Designing a minibinder against Chryseobacterium DinB

How does a small helical protein grip a site that is mostly loop and rich in acidic side chains? On the damage-inducible protein DinB from Chryseobacterium, charges, backbone groups and greasy side chains lie close together, and a binder must repay the cost of stripping water from any polar group it covers. All structures and effects on binding here come from prediction, not measurement.

Target sequence: MATTLIKDIIRQIHDLHDGDLWLDETFAKKIDQVNEIQAFTRPLPDLHSPAELLSHLIVWRRAVMGRLNGQVVRLELDDPSNWKTNDELRLAGWEALKKDFYQSKQEIIDLLNDKDDDYLDTFSVDYEKDFRYFLQGLVHHDLYHLGQLGISVKYLKK

Starting binder: HRSSVAAVSMYAVIAVLREELEEIRGLPLEERARRYQSLKRRAARLLKQVRTHDTVSDEDRDDLERRVLEVMARIEREDAEDAAAAA

Predicted starting complex, target first:
Amino acid sequence: MATTLIKDIIRQIHDLHDGDLWLDETFAKKIDQVNEIQAFTRPLPDLHSPAELLSHLIVWRRAVMGRLNGQVVRLELDDPSNWKTNDELRLAGWEALKKDFYQSKQEIIDLLNDKDDDYLDTFSVDYEKDFRYFLQGLVHHDLYHLGQLGISVKYLKK
Amino acid sequence: HRSSVAAVSMYAVIAVLREELEEIRGLPLEERARRYQSLKRRAARLLKQVRTHDTVSDEDRDDLERRVLEVMARIEREDAEDAAAAA
């Protein structure tokens, strides 16, 4: 069965993290510039810290993973886990958060590696959208917050 | 003629909607109205997908549409019954 779309999605997810992205901006490049003090610091009161952004991405990646595994996922925008506080996140630490962030990406890639393009036409049982919608959305969501991370890192380094 | 992956999974979505509608009976009345509105929105989104998805056969599309419309009608009826009982 065809795998062109699945392989393209995997490539996009990989390239956003540590690949040859056209924008020349990857998660690895930005995260490597952040020390533990900066990680939990909001560059401005209305902007998120690097830790808050990574945690937010992990939560939504795991929600997508749940849907891809046929689970009912009811994560609402006002759920406290959507935006955990810097005080909460500091308890686990920056090194643990970074590891979890890269692990969440690898979990998605590992799930997709044995799938074909027909898999993308499967509808999620809890949201009435297919897996293509959620996986494309995951790529878009990663890129959106990568932009925000770049701004935060720039201001934190002055 | 075998159903597509999309059609098969759409039948599963309908089953989940029916299960959630049954679960509402176990909830406090003040929570039920919110849950009916959520189910109405989800059923409407599914109906749109049933009508437009290009891998769904005409036979499956007709059957799926009928089943989704039946679930929507049931949600409306049960919402109205609970609203009358709470008055």

The site spans target residues D118 to D130. Lower numbers belong to the 87-residue binder unless stated otherwise, as do all mutations. Each variant is made from and compared with the current lead, initially the starting binder.

Q: What happens with S9→D, E20→K and L46→V?

A: Predicted affinity is much lower, and the model finds no reliable placement. In the lead, S9 hydrogen-bonds to the F123 backbone, E20 pairs with the target's R74, and L46 rests against E128. Burying an aspartate or facing arginine with lysine could each be costly.

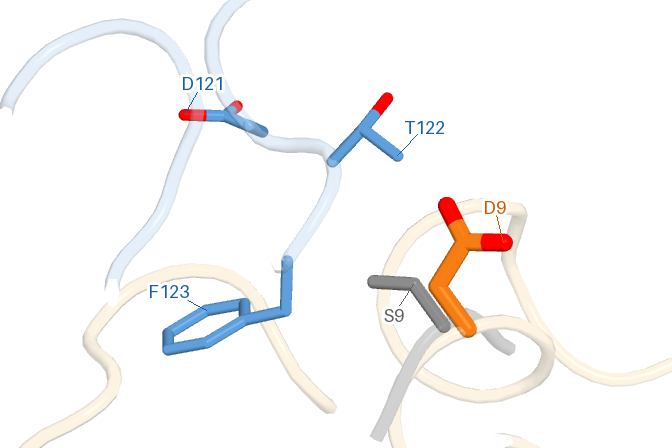
S9→D laid onto the earlier pose near target D121, T122 and F123, with the old side chain gray, the new one orange and target residues blue. Dashes in these pictures mark polar contacts in a single prediction; the text counts only contacts that most of the models share.

Q: What about V5→N and V13→I, both in helix 1?

A: The pair is predicted to weaken binding and is dropped. V5 lies against T122, while V13 only grazes the stretch around V125. The variant's pose is too uncertain to show what the replacements do.

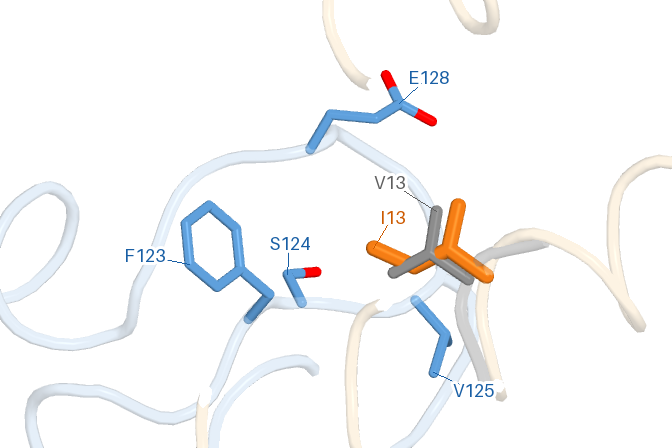
V13→I beside target F123, S124, V125 and E128.

Q: And V5→N and V13→I together with H53→W?

A: This variant is expected to be a much stronger binder and becomes the current lead. Loop residue H53 touches only F123, whereas W53 also meets D130 and hydrogen-bonds to D121. N5 bonds to the D118 backbone, and I13 packs against S124, V125 and E128. A6 gains a backbone-to-backbone hydrogen bond with D121 and R42 bonds to the V125 backbone, though E20 loses its salt bridge.

Only tryptophan separates this variant from the previous one, so it makes the difference in this background. Its broad ring and NH donor seem well suited to a phenylalanine flanked by acids.

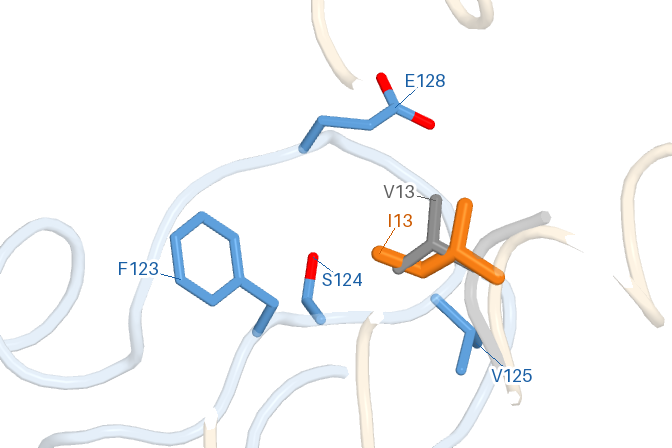
V13→I with target F123, S124, V125 and E128.

Q: How do N5→A, I13→V and W53→K fare?

A: They are predicted to weaken binding greatly. K53 forms salt bridges with D121 and D130, but A5 cannot make asparagine's hydrogen bond, V13 hardly reaches the target, and the A6 backbone bond disappears. Exposed charge pairs apparently do not cover these losses.

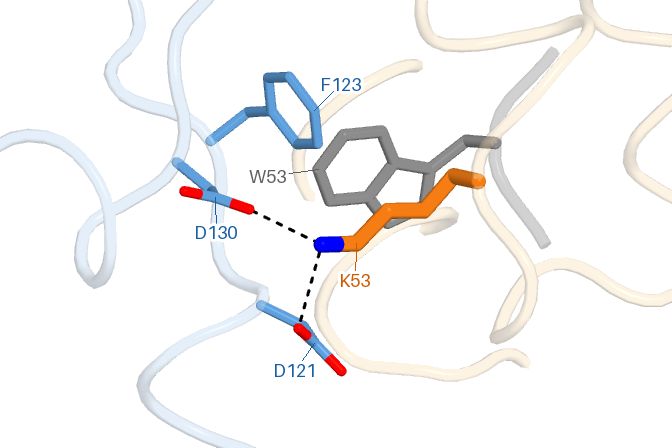
W53→K near target D121, F123 and D130.

Q: What follows from R2→K, L17→M and Q49→D?

A: Predicted affinity is higher, and all three are carried forward. Unlike leucine, the longer, flexible M17 reaches E128. D49 sits against F123 as glutamine did, and position 2 stays off the target. R45 gains a bond to the Y127 backbone while R42 loses its bond to V125. Methionine may be responsible, but it is not tested alone.

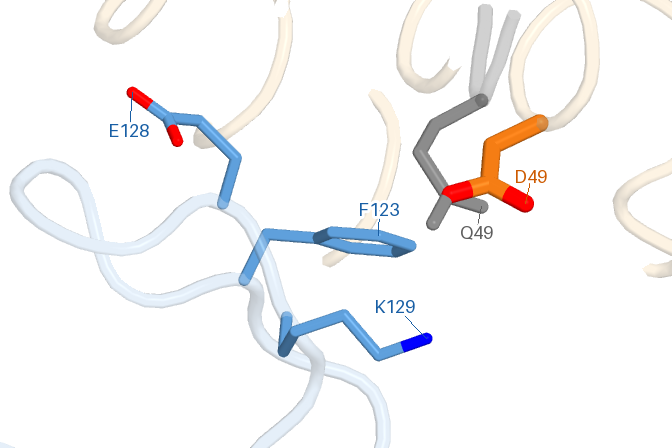
Q49→D near target F123, E128 and K129.

Q: What do S9→D, D49→F and W53→Y do?

A: The result is expected to be a much weaker binder, with no dependable pose. All three positions border F123 in the lead. Tyrosine may not reproduce the W53 bond to D121, phenylalanine may crowd the site, and aspartate lacks serine's hydroxyl donor.

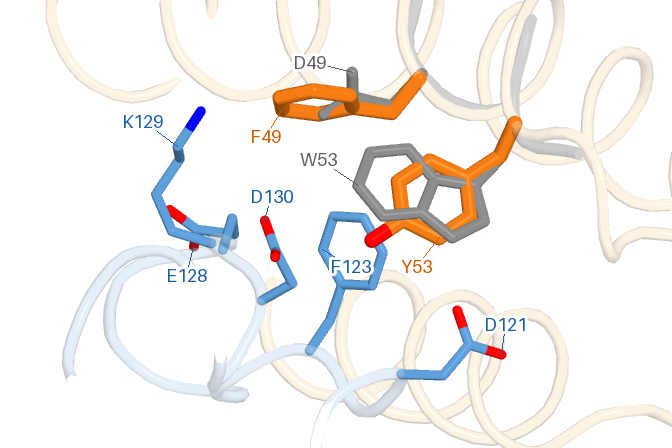
W53→Y and D49→F laid onto the earlier pose near target D121, F123, E128, K129 and D130.

Q: How about S4→G, I13→V and D49→K?

A: Predicted affinity is far lower, and the binder's placement is uncertain. Valine trims a side chain that spans F123, V125 and E128, lysine reverses a charge beside F123, and glycine may loosen the approach to helix 1. Any of these could contribute.

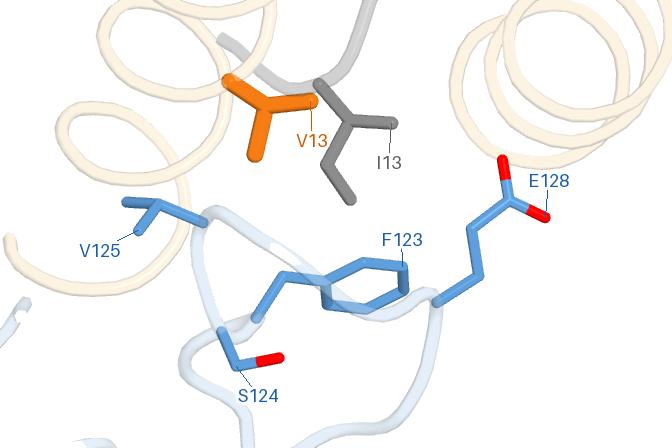
I13→V beside target F123, S124, V125 and E128.

Q: What comes of S4→K, N5→R and M10→R?

A: These are predicted to weaken binding sharply, leaving no convincing complex. Positive charge might seem to suit an acidic site, but N5 bonds to the backbone of D118, and M10 offers F123 a nonpolar surface. Long, charged arginines probably serve neither role well.

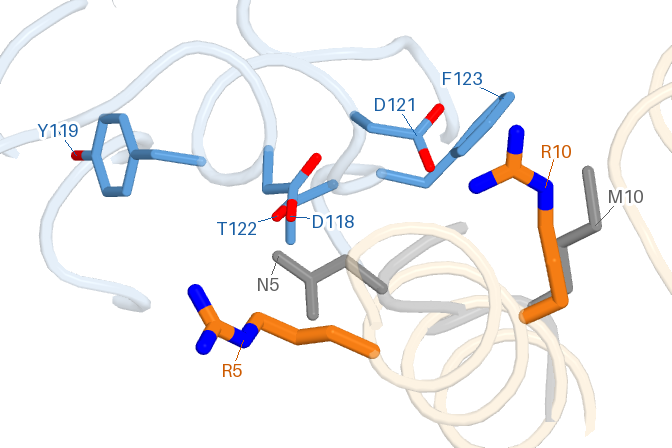
N5→R and M10→R laid onto the earlier pose near target D118, Y119, D121, T122 and F123.

Q: What is the effect of R34→K in helix 2 and E65→D in helix 3?

A: Predicted affinity is much lower, with no trustworthy pose. Both mutations preserve charge and neither original residue holds a steady target contact, so the interface does not explain this. It is a reason for caution when interpreting other lost poses.

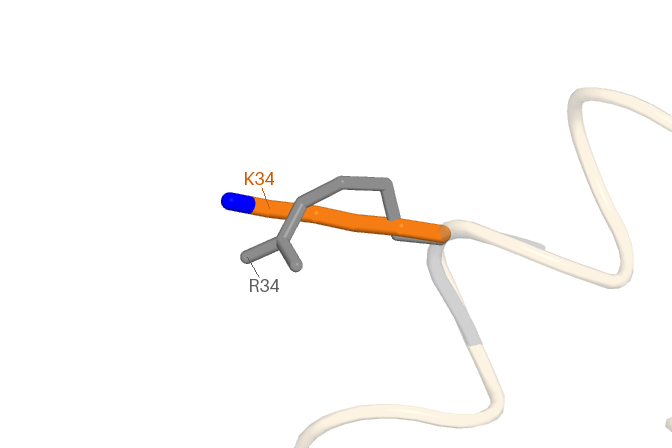
R34→K laid onto the earlier pose, with no target residue close enough to draw.

Q: What about N5→D, A6→V and R45→D?

A: This is expected to be a far weaker binder, and it does not dock convincingly. D5 lacks the amide donor of N5, and valine adds bulk where A6 meets D121 and F123. R45 bonds to the Y127 backbone and pairs with E128, which an aspartate would probably repel.

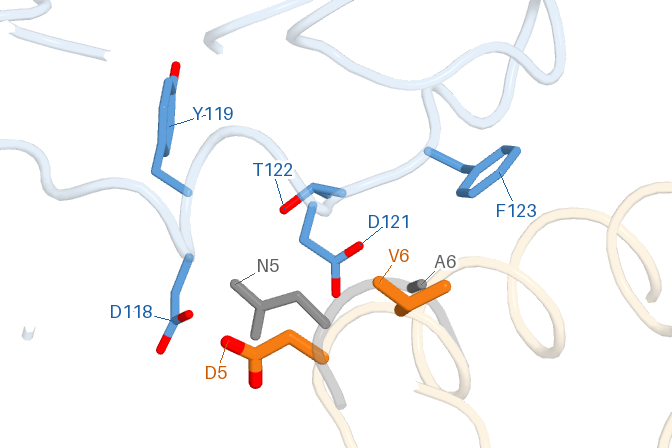
N5→D and A6→V laid onto the earlier pose near target D118, Y119, D121, T122 and F123.

Q: How does the binder respond to D54→P and R74→A?

A: The pair is predicted to strengthen binding and gives the new current lead. Neither position steadily touches the target, before or after. Proline might stiffen the loop carrying W53, and alanine suits helix 3, but the contacts give no explanation.

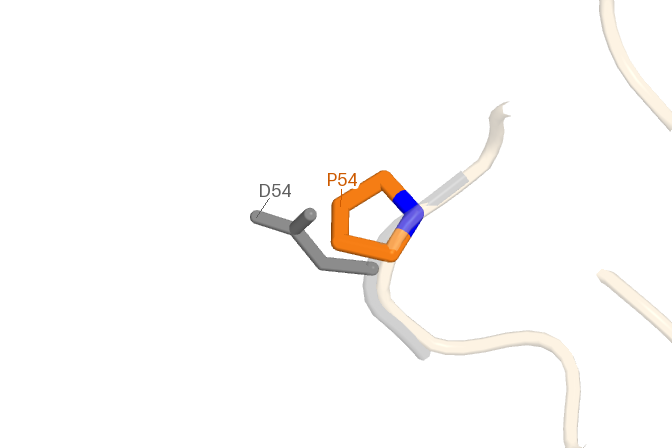
D54→P, with no target residue close enough to draw.

Q: What happens with A12→S and D49→T?

A: Predicted affinity is lower. Position 12 still only brushes V125, and position 49 still lies against F123, so the contacts leave the cause open. Both replacements generally favor helices less than alanine does, but any effect on the fold is conjecture.

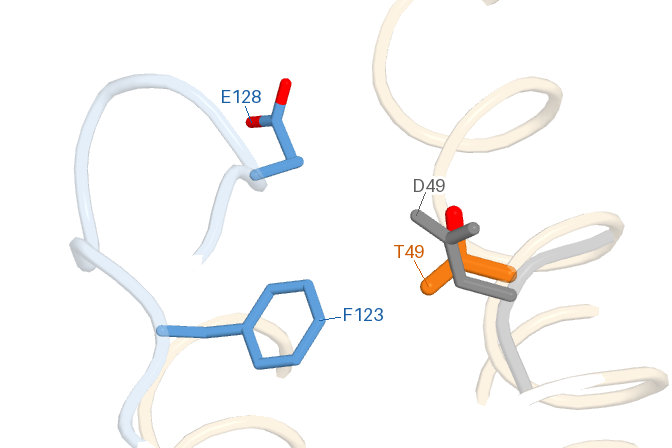
D49→T near target F123 and E128.

Q: And N5→L, A6→L and S9→A?

A: They are predicted to weaken binding severely, and no clear pose emerges. The side chains that bond to the D118 and F123 backbones are gone, and leucine may not fit where A6 approaches D121. This face of helix 1 seems to need more than greasiness.

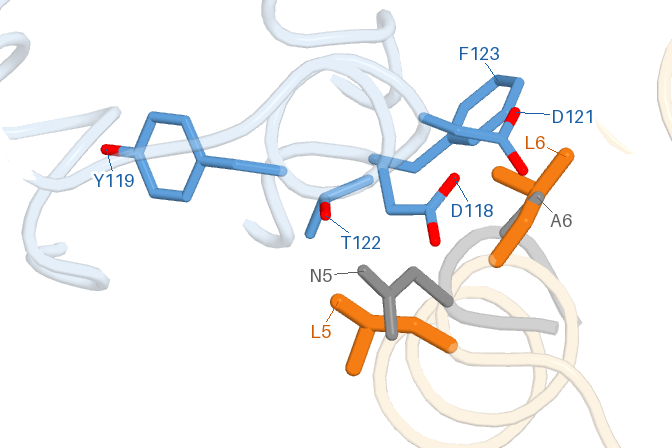
N5→L and A6→L laid onto the earlier pose near target D118, Y119, D121, T122 and F123.

Q: What do A6→Y, I13→F and R45→Y bring?

A: Predicted affinity is far lower, without a reliable pose. A6 and I13 already sit close against the target, so rings there may push helix 1 away. R45 only skims Y127 and K129 in this lead.

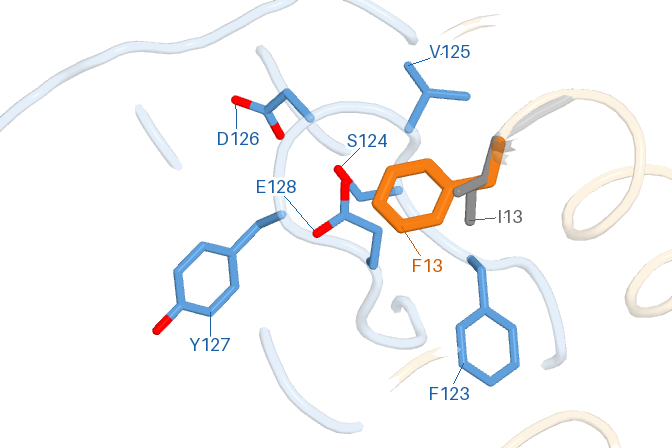
I13→F laid onto the earlier pose near target F123 through E128.

Q: How do D49→Q and W53→K compare with the lead?

A: The variant is expected to be a much weaker binder. Q49 keeps the F123 contact and K53 again pairs with D121 and D130, yet the A6 backbone bond and the I13 contact with E128 are lost. Both K53 variants lose that A6 bond, suggesting that tryptophan helps seat helix 1.

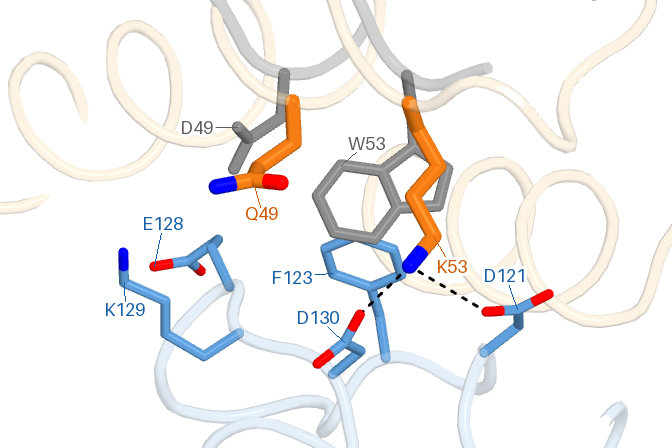
W53→K and D49→Q near target D121, F123, E128, K129 and D130.

Q: What results from M10→V and V16→W?

A: Predicted affinity is much lower, and the pose is unresolved. Short, branched valine may fail to reach F123 as M10 does. V16 only grazes V125, but that need not mean there is room for tryptophan.

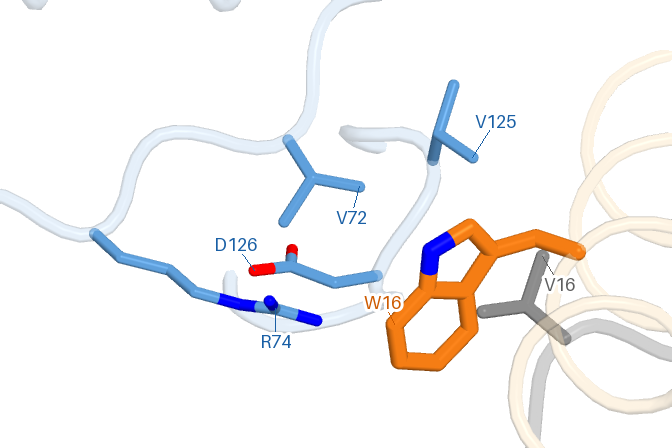
V16→W near target V72, R74, V125 and D126.

Q: What about N5→S and R42→K?

A: These are predicted to weaken binding greatly. S5 still hydrogen-bonds to D118, but K42 lies against Y127 and lacks arginine's salt bridge to E128. A6 loses its D121 backbone bond and F123 contact, and I13 trades E128 for Y127. The binder seems to shift, though which mutation drives this is unclear.

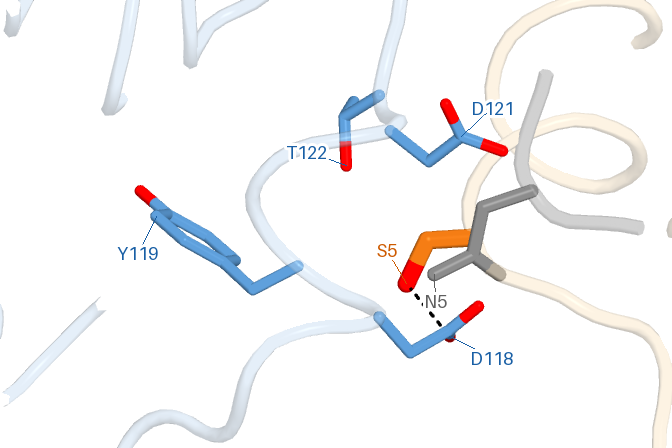
N5→S near target D118, Y119, D121 and T122.

The best design overall carries R2→K, V5→N, V13→I, L17→M, Q49→D, H53→W, D54→P and R74→A. Its interface is confidently modelled, and its predicted affinity is much higher than the starting binder's.

Final binder: HKSSNAAVSMYAIIAVMREELEEIRGLPLEERARRYQSLKRRAARLLKDVRTWPTVSDEDRDDLERRVLEVMAAIEREDAEDAAAAA

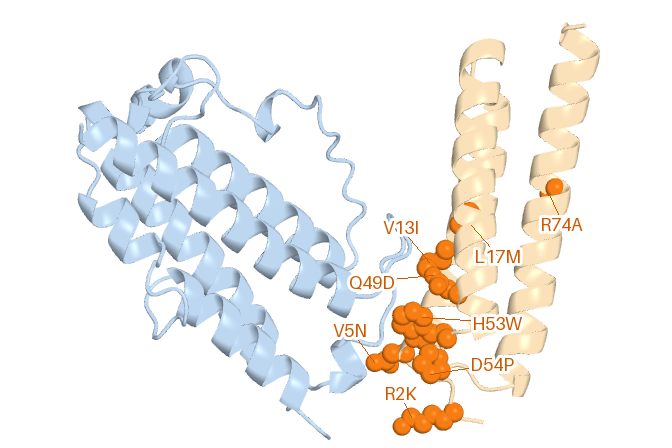
The final complex, with the target pale blue, the binder pale orange and side chains that differ from the start as orange spheres.

So what does this target want? The predictions favor enclosing target F123 with binder A6, S9, M10, I13, D49 and W53. The clearest evidence is for tryptophan at 53, which combines a broad ring with a hydrogen bond to D121, an acid that T55 also engages. Along helix 1, they favor compact hydrogen-bond donors at 5 and 9, a small residue at 6 that lets the backbones meet, and medium-sized nonpolar side chains at 10, 13 and 17. Arginine at 42 supplies the salt bridge to target E128.

The predictions disfavor variants with added bulk at 6, 13 or 16, charge at 5, 9 or 10, or lysine at 42 or 53. Since these mutations all come in groups, each individual preference remains an inference.